# Engineering a nanobody against a DUF971 domain-containing protein

A tyrosine stands out from a loop of the target, a DUF971 domain-containing protein from a Dehalococcoidia bacterium. The rest of the site combines strands bearing leucines and a phenylalanine with acidic and polar residues.

Target sequence: MPHDNTISAIALNDGAVTITWADDTVSTLSAQYLRVNCACAECVEEWTNRKLLDPATVPTNLQAEDYLMVGKYAVQFLWSDGHYTGIYPFDMLRSLVDRQAASG

Starting nanobody (VHH): DVQLVESGGGLVQPGGSLRLSCAYSGSTSKIKIIDWYRQAPGKERELVAGIQRLRRLGADSTNYADSVKGRFTISRDSAKNTVYLQMNSLKPEDTAVYYCNAVAMTSRGIGPYWGQGTQVTVSS

Residues are numbered sequentially along each chain, without an antibody numbering scheme. All structures and binding outcomes described here are computed rather than measured.

In the starting model, the binder's CDR3 gathers Val103, Ile110 and Pro112 around that tyrosine, target Tyr84. CDR2 reaches target Asn13, Glu65 and Ser80, while Lys32 of CDR1 forms a salt bridge with target Asp66. Each mutant is compared with the running best, initially this starting design.

## R53F

After R53F, the binder is predicted to show a large loss in affinity relative to the running best. Arg53, in CDR2, only grazes target Glu65, yet the mutant cannot be placed reliably on the target. So marginal a contact does not explain the loss. Arg53 stays.

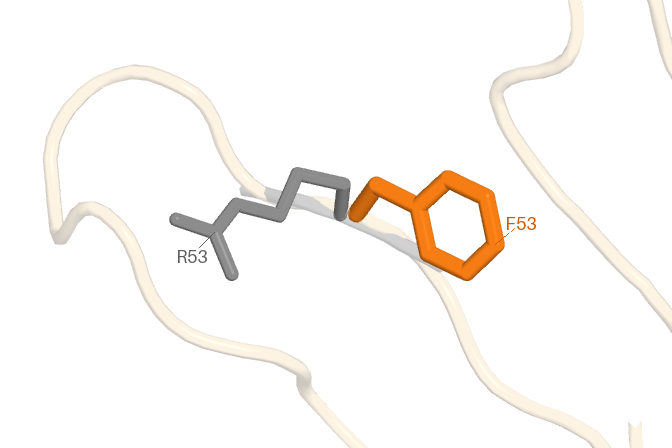
Close-up of R53F, with the old side chain gray and the new one orange; target residues, blue in close-ups, are too distant to appear here. These views use one predicted model apiece and draw its polar contacts as dashes; only those that persist from model to model count as bonds in the text.

## R53Y

In this binder, R53Y does not appreciably alter predicted binding. Tyrosine brushes target Glu65 as arginine does, although binder Arg56 loses its hydrogen bonds to target Gln63 and the Asn13 backbone. The hydroxyl may suit this peripheral position better than phenylalanine's bare ring. The replacement is not adopted.

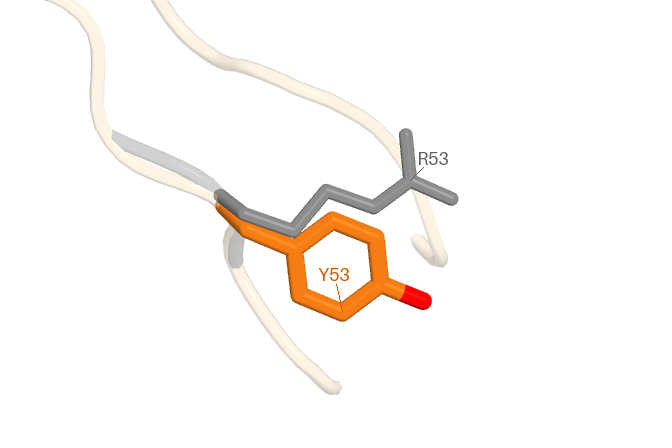
Close-up of R53Y, with no target residue near enough to draw.

## R108Y

For R108Y, the prediction is that binding stays about level. Neither side chain at this CDR3 position keeps a steady contact with the target, which probably explains the indifference. The starting design remains the running best.

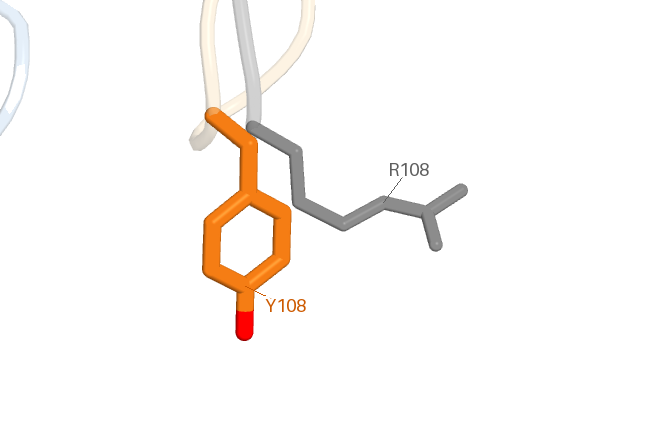
Close-up of R108Y, with no target residue within drawing range.

## L54P, I110L and G111H

Together, L54P, I110L and G111H mark a large predicted regression from the running best. Beforehand, binder Leu54 rests on target Glu65 and Ser80, binder Ile110 lies against target Gln76, Phe77, Leu78 and Tyr84, and binder Gly111 skims that tyrosine. The mutant has no dependable binding geometry. Proline could distort CDR2, but the effects cannot be separated, and all three replacements are dropped.

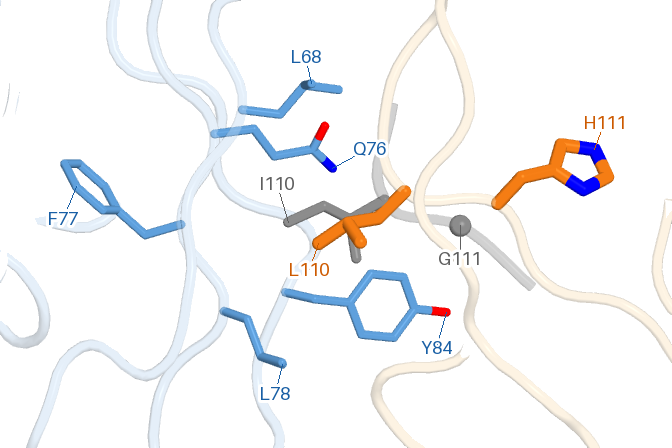
Close-up of I110L and G111H with target Leu68, Gln76, Phe77, Leu78 and Tyr84.

## L54T and R56Y

In a word, the prediction for L54T with R56Y is worse. Binder Arg56 lies along target Asn13, Asp14 and Gln63, hydrogen bonding to Gln63 and the backbone of Leu12 and Asn13. Tyrosine is unlikely to reproduce those bonds, and threonine offers less packing surface than binder Leu54. Either change could matter, since the mutant's placement is uncertain. Neither is kept.

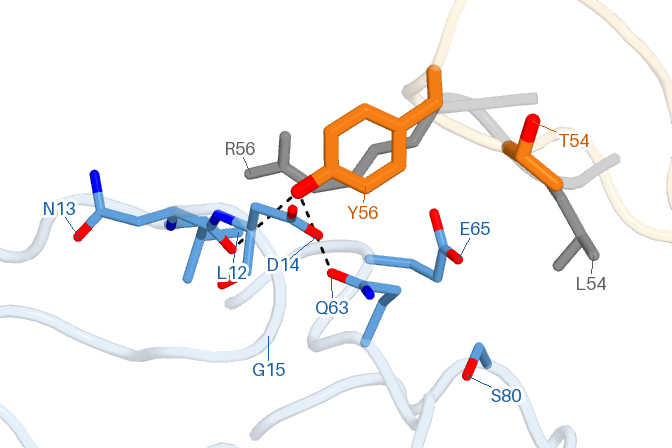
Close-up of L54T and R56Y with target Leu12, Asn13, Asp14, Gln63, Glu65 and Ser80.

## R55N and G109W

When R55N and G109W are introduced into the running best, predicted binding is greatly weakened. Binder Arg55 hydrogen bonds through its backbone to target Glu65, and binder Gly109 lightly touches target Leu68 and Gln76. No convincing complex emerges for the mutant. Tryptophan may not fit where glycine sits, but the arginine's loss could equally be responsible. Both replacements are discarded.

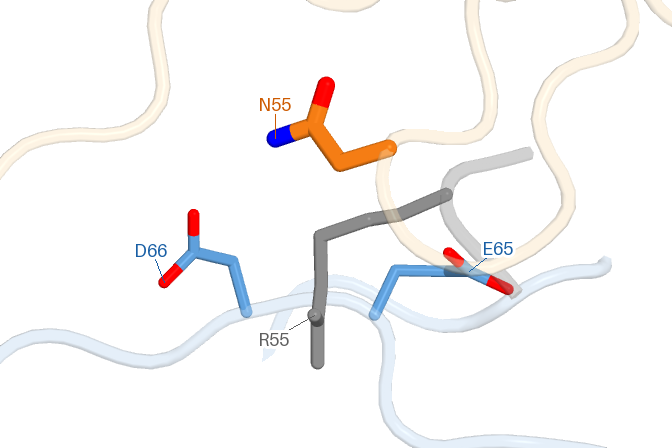
Close-up of R55N, laid onto the earlier design's pose, with target Glu65 and Asp66.

## R55S

After R55S alone, the binder is expected to lose much of its affinity. The mutant settles into no reliable position, even though serine could in principle keep the backbone hydrogen bond to target Glu65. The arginine side chain therefore seems to matter in a way its contacts here do not reveal, and it is retained.

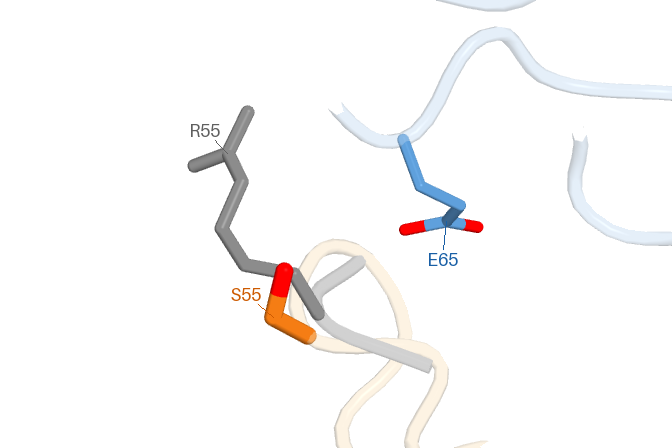
Close-up of R55S with target Glu65.

## R56F, R108Y and G111L

In this binder, the combination of R56F, R108Y and G111L boosts predicted binding. Binder Phe56 gives up arginine's hydrogen bonds and packs against target Leu12, Asn13 and Gln63. In CDR3, neither Tyr108 nor Leu111 holds a steady target contact. Nonpolar packing at position 56 is a plausible source of the gain, but Leu111 might also stiffen its loop, so the credit belongs to the set. This mutant becomes the running best.

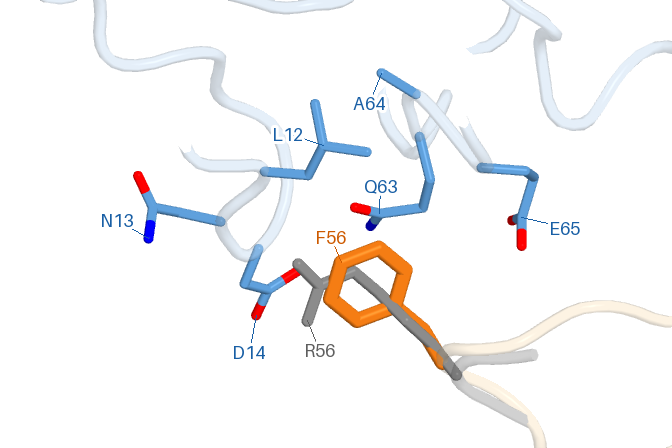
Close-up of R56F with target Leu12, Asn13, Asp14, Gln63, Ala64 and Glu65.

## F56L

For F56L, the prediction is that binding goes up. Binder Leu56 rests against target Asp14 and Gln63, leaving the ring's former contacts with Leu12 and Asn13. Its neighbor Arg55 now lies against target Leu12 and hydrogen bonds to the backbone of target Asn13 and Ala64. The smaller side chain apparently makes room for the arginine, whose guanidinium group is well suited to backbone carbonyls. Leu56 is carried forward.

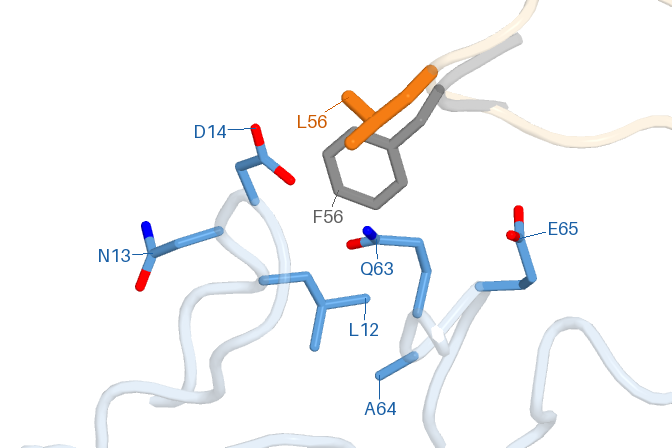
Close-up of F56L with target Leu12, Asn13, Asp14, Gln63, Ala64 and Glu65.

## I110L

I110L registers as a predicted regression from the running best. Leucine preserves the backbone hydrogen bond to target Gln76 and the packing against Gln76, Leu78 and Tyr84, but loses target Phe77. Because leucine and isoleucine are isomers, the position of the branch probably decides the fit to this strand. Ile110 stays.

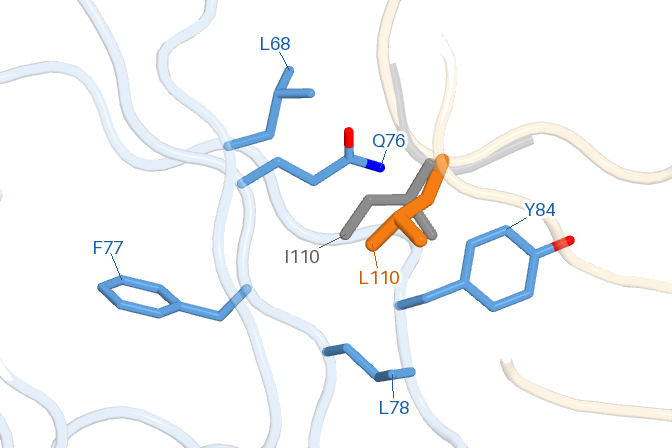
Close-up of I110L with target Leu68, Gln76, Phe77, Leu78 and Tyr84.

## L54N, L56I and I110V

Summed up briefly, the predicted result of L54N, L56I and I110V is far worse. Asparagine puts a polar group where leucine meets target Glu65 and Ser80, isoleucine moves a branch beside target Asp14 and Gln63, and valine shortens the side chain facing target Phe77. Without a trustworthy model of the complex, no single cause can be assigned. The running best is unchanged.

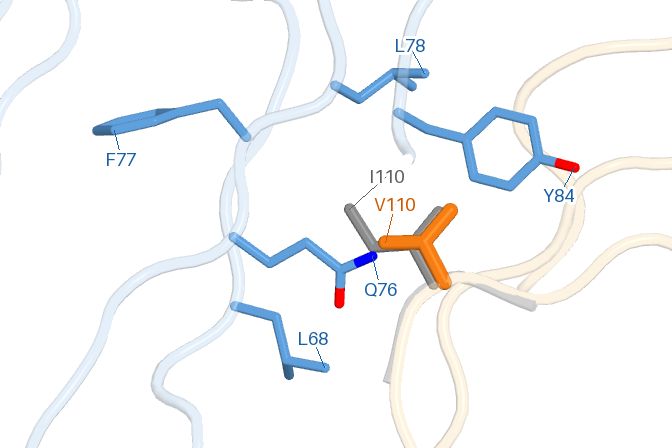
Close-up of I110V with target Leu68, Gln76, Phe77, Leu78 and Tyr84.

## P112E

When P112E is introduced into the running best, modelled binding is sharply weakened. Binder Pro112 lies against target Tyr84, whereas the mutant finds no well-defined placement. Proline packs well on aromatic rings and restrains the backbone, and a flexible, charged glutamate probably sacrifices both benefits. Pro112 is retained.

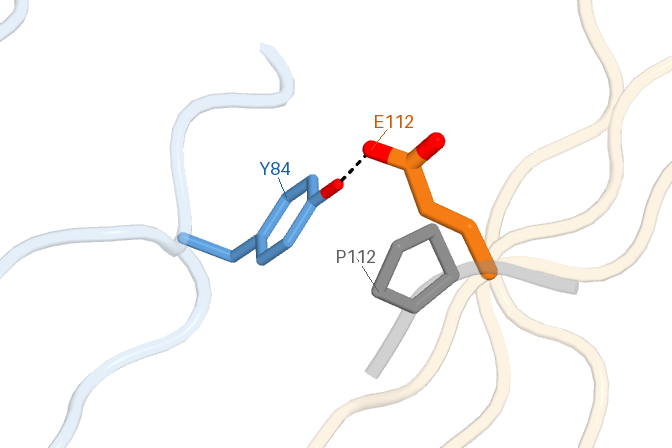
Close-up of P112E with target Tyr84.

## R55Y

After R55Y, the binder shows a large loss in computed affinity. In the running best, Arg55 touches target Leu12 and bonds to the backbone of target Asn13 and Ala64. With tyrosine, the complex cannot be modelled with confidence. As with serine earlier, the likely shortcoming is the absence of arginine's long, positively charged hydrogen bond donor. Arg55 stays.

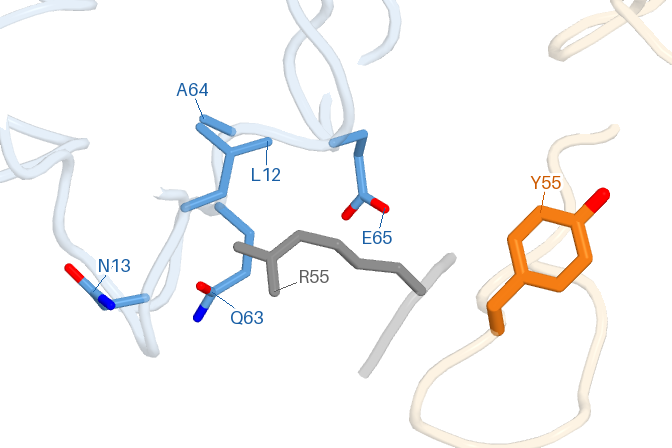
Close-up of R55Y, laid onto the earlier design's pose, with target Leu12, Asn13, Gln63, Ala64 and Glu65.

## M105Y

In this binder, M105Y greatly reduces predicted binding. Met105 of CDR3 rests on target Asp66. Tyrosine keeps that contact, reaches target Leu68 and hydrogen bonds to the backbone of target Tyr67, but binder Ile110 loses target Phe77. The bulky ring may shift CDR3, although the contacts hardly explain the size of the loss. Added contacts evidently need not improve an interface, and Met105 is kept.

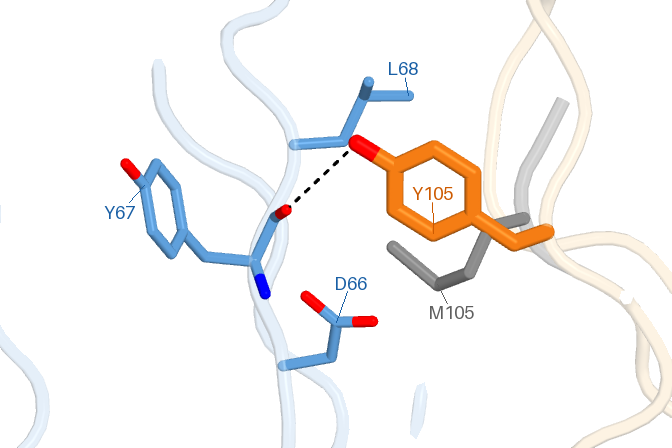
Close-up of M105Y with target Asp66, Tyr67 and Leu68.

## Q52N, L56I and T106I

For Q52N, L56I and T106I together, predicted binding is steeply down. Binder Gln52 hydrogen bonds to the backbone of target Trp79, which the shorter asparagine may not reach. Binder Leu56 meets target Asp14 and Gln63, while binder Thr106 just skirts target Leu68. The mutant's orientation is unresolved, as is each replacement's share of the loss. None is adopted.

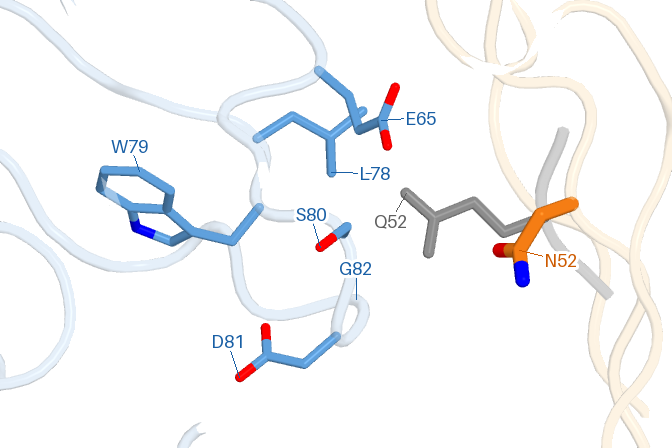
Close-up of Q52N with target Glu65, Leu78, Trp79, Ser80, Asp81 and Gly82.

## Q52R and R53Y

The pair Q52R and R53Y marks a predicted improvement on the running best. Binder Arg52 trades the hydrogen bond to the target's Trp79 backbone for one to its Ser80 backbone, and lies against Asp81 and Gly82. A long, positive side chain plausibly suits this acidic loop. Binder Tyr53 only grazes target Glu65 and is neutral alone in the starting design, which points toward Arg52, although Q52R is not tested by itself. Both are carried forward.

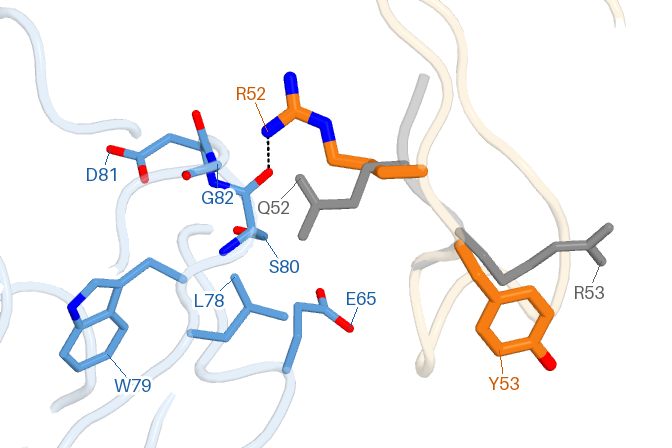
Close-up of Q52R and R53Y with target Glu65, Leu78, Trp79, Ser80, Asp81 and Gly82.

## V103L and I110W

In short, V103L with I110W is predicted to be much worse. Binder Val103 touches target Tyr84, and binder Ile110 now fits against target Leu68 as well as Gln76, Phe77, Leu78 and Tyr84. The mutant yields no credible bound arrangement. Enlarging both side chains may overcrowd the patch, though neither replacement is isolated. Both are rejected.

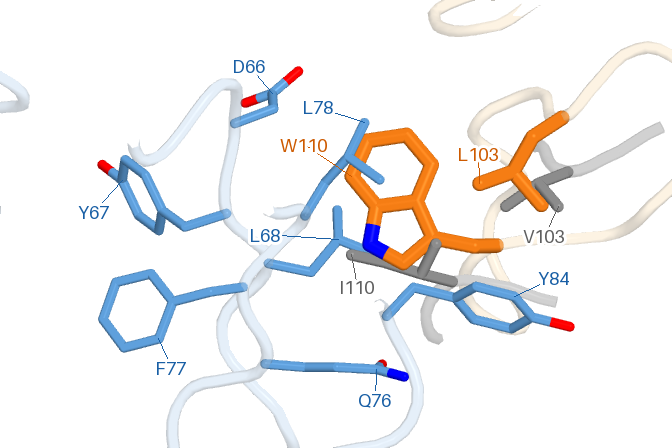
Close-up of V103L and I110W with target Asp66, Tyr67, Leu68, Gln76, Phe77, Leu78 and Tyr84.

## The final design: Q52R, R53Y, R56L, R108Y and G111L

The overall best is the mutant that adds Q52R and R53Y to Leu56, Tyr108 and Leu111. It is predicted to bind far better than the starting design, with moderate confidence in the modelled interface.

Final sequence: DVQLVESGGGLVQPGGSLRLSCAYSGSTSKIKIIDWYRQAPGKERELVAGIRYLRLLGADSTNYADSVKGRFTISRDSAKNTVYLQMNSLKPEDTAVYYCNAVAMTSYGILPYWGQGTQVTVSS

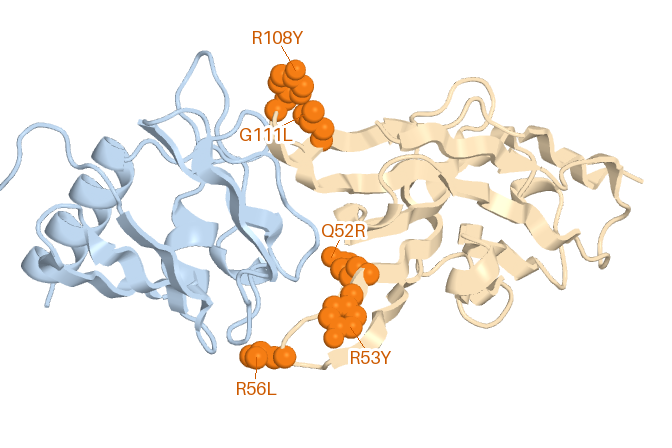
The whole final complex, with the target pale blue, the binder pale orange and the side chains that differ from the start as orange spheres.

## What this target wants from a binder

Around target Tyr84 and the neighboring strands, the predictions favor closely fitted nonpolar side chains in CDR3: Val103, Met105, Ile110 and Pro112. Binder Ile110 combines packing with a backbone hydrogen bond to target Gln76, and even leucine is a poorer substitute.

In CDR2, they favor arginines at positions 52 and 55, long enough to bond to the target's backbone, with leucines at 54 and 56 for packing. At 56, leucine is preferred to phenylalanine. In CDR1, Lys32 keeps its salt bridge to target Asp66 and Ile33 its contact with target Gly82, though neither is varied. Binder positions 53 and 108 accept arginine or tyrosine.

The predictions disfavor serine or tyrosine at binder position 55, tyrosine at 105, glutamate at 112 and, for reasons the contacts leave open, phenylalanine at 53. Every mutant that replaces Leu54 or resizes Ile110 also fares poorly, although other replacements always accompany those changes.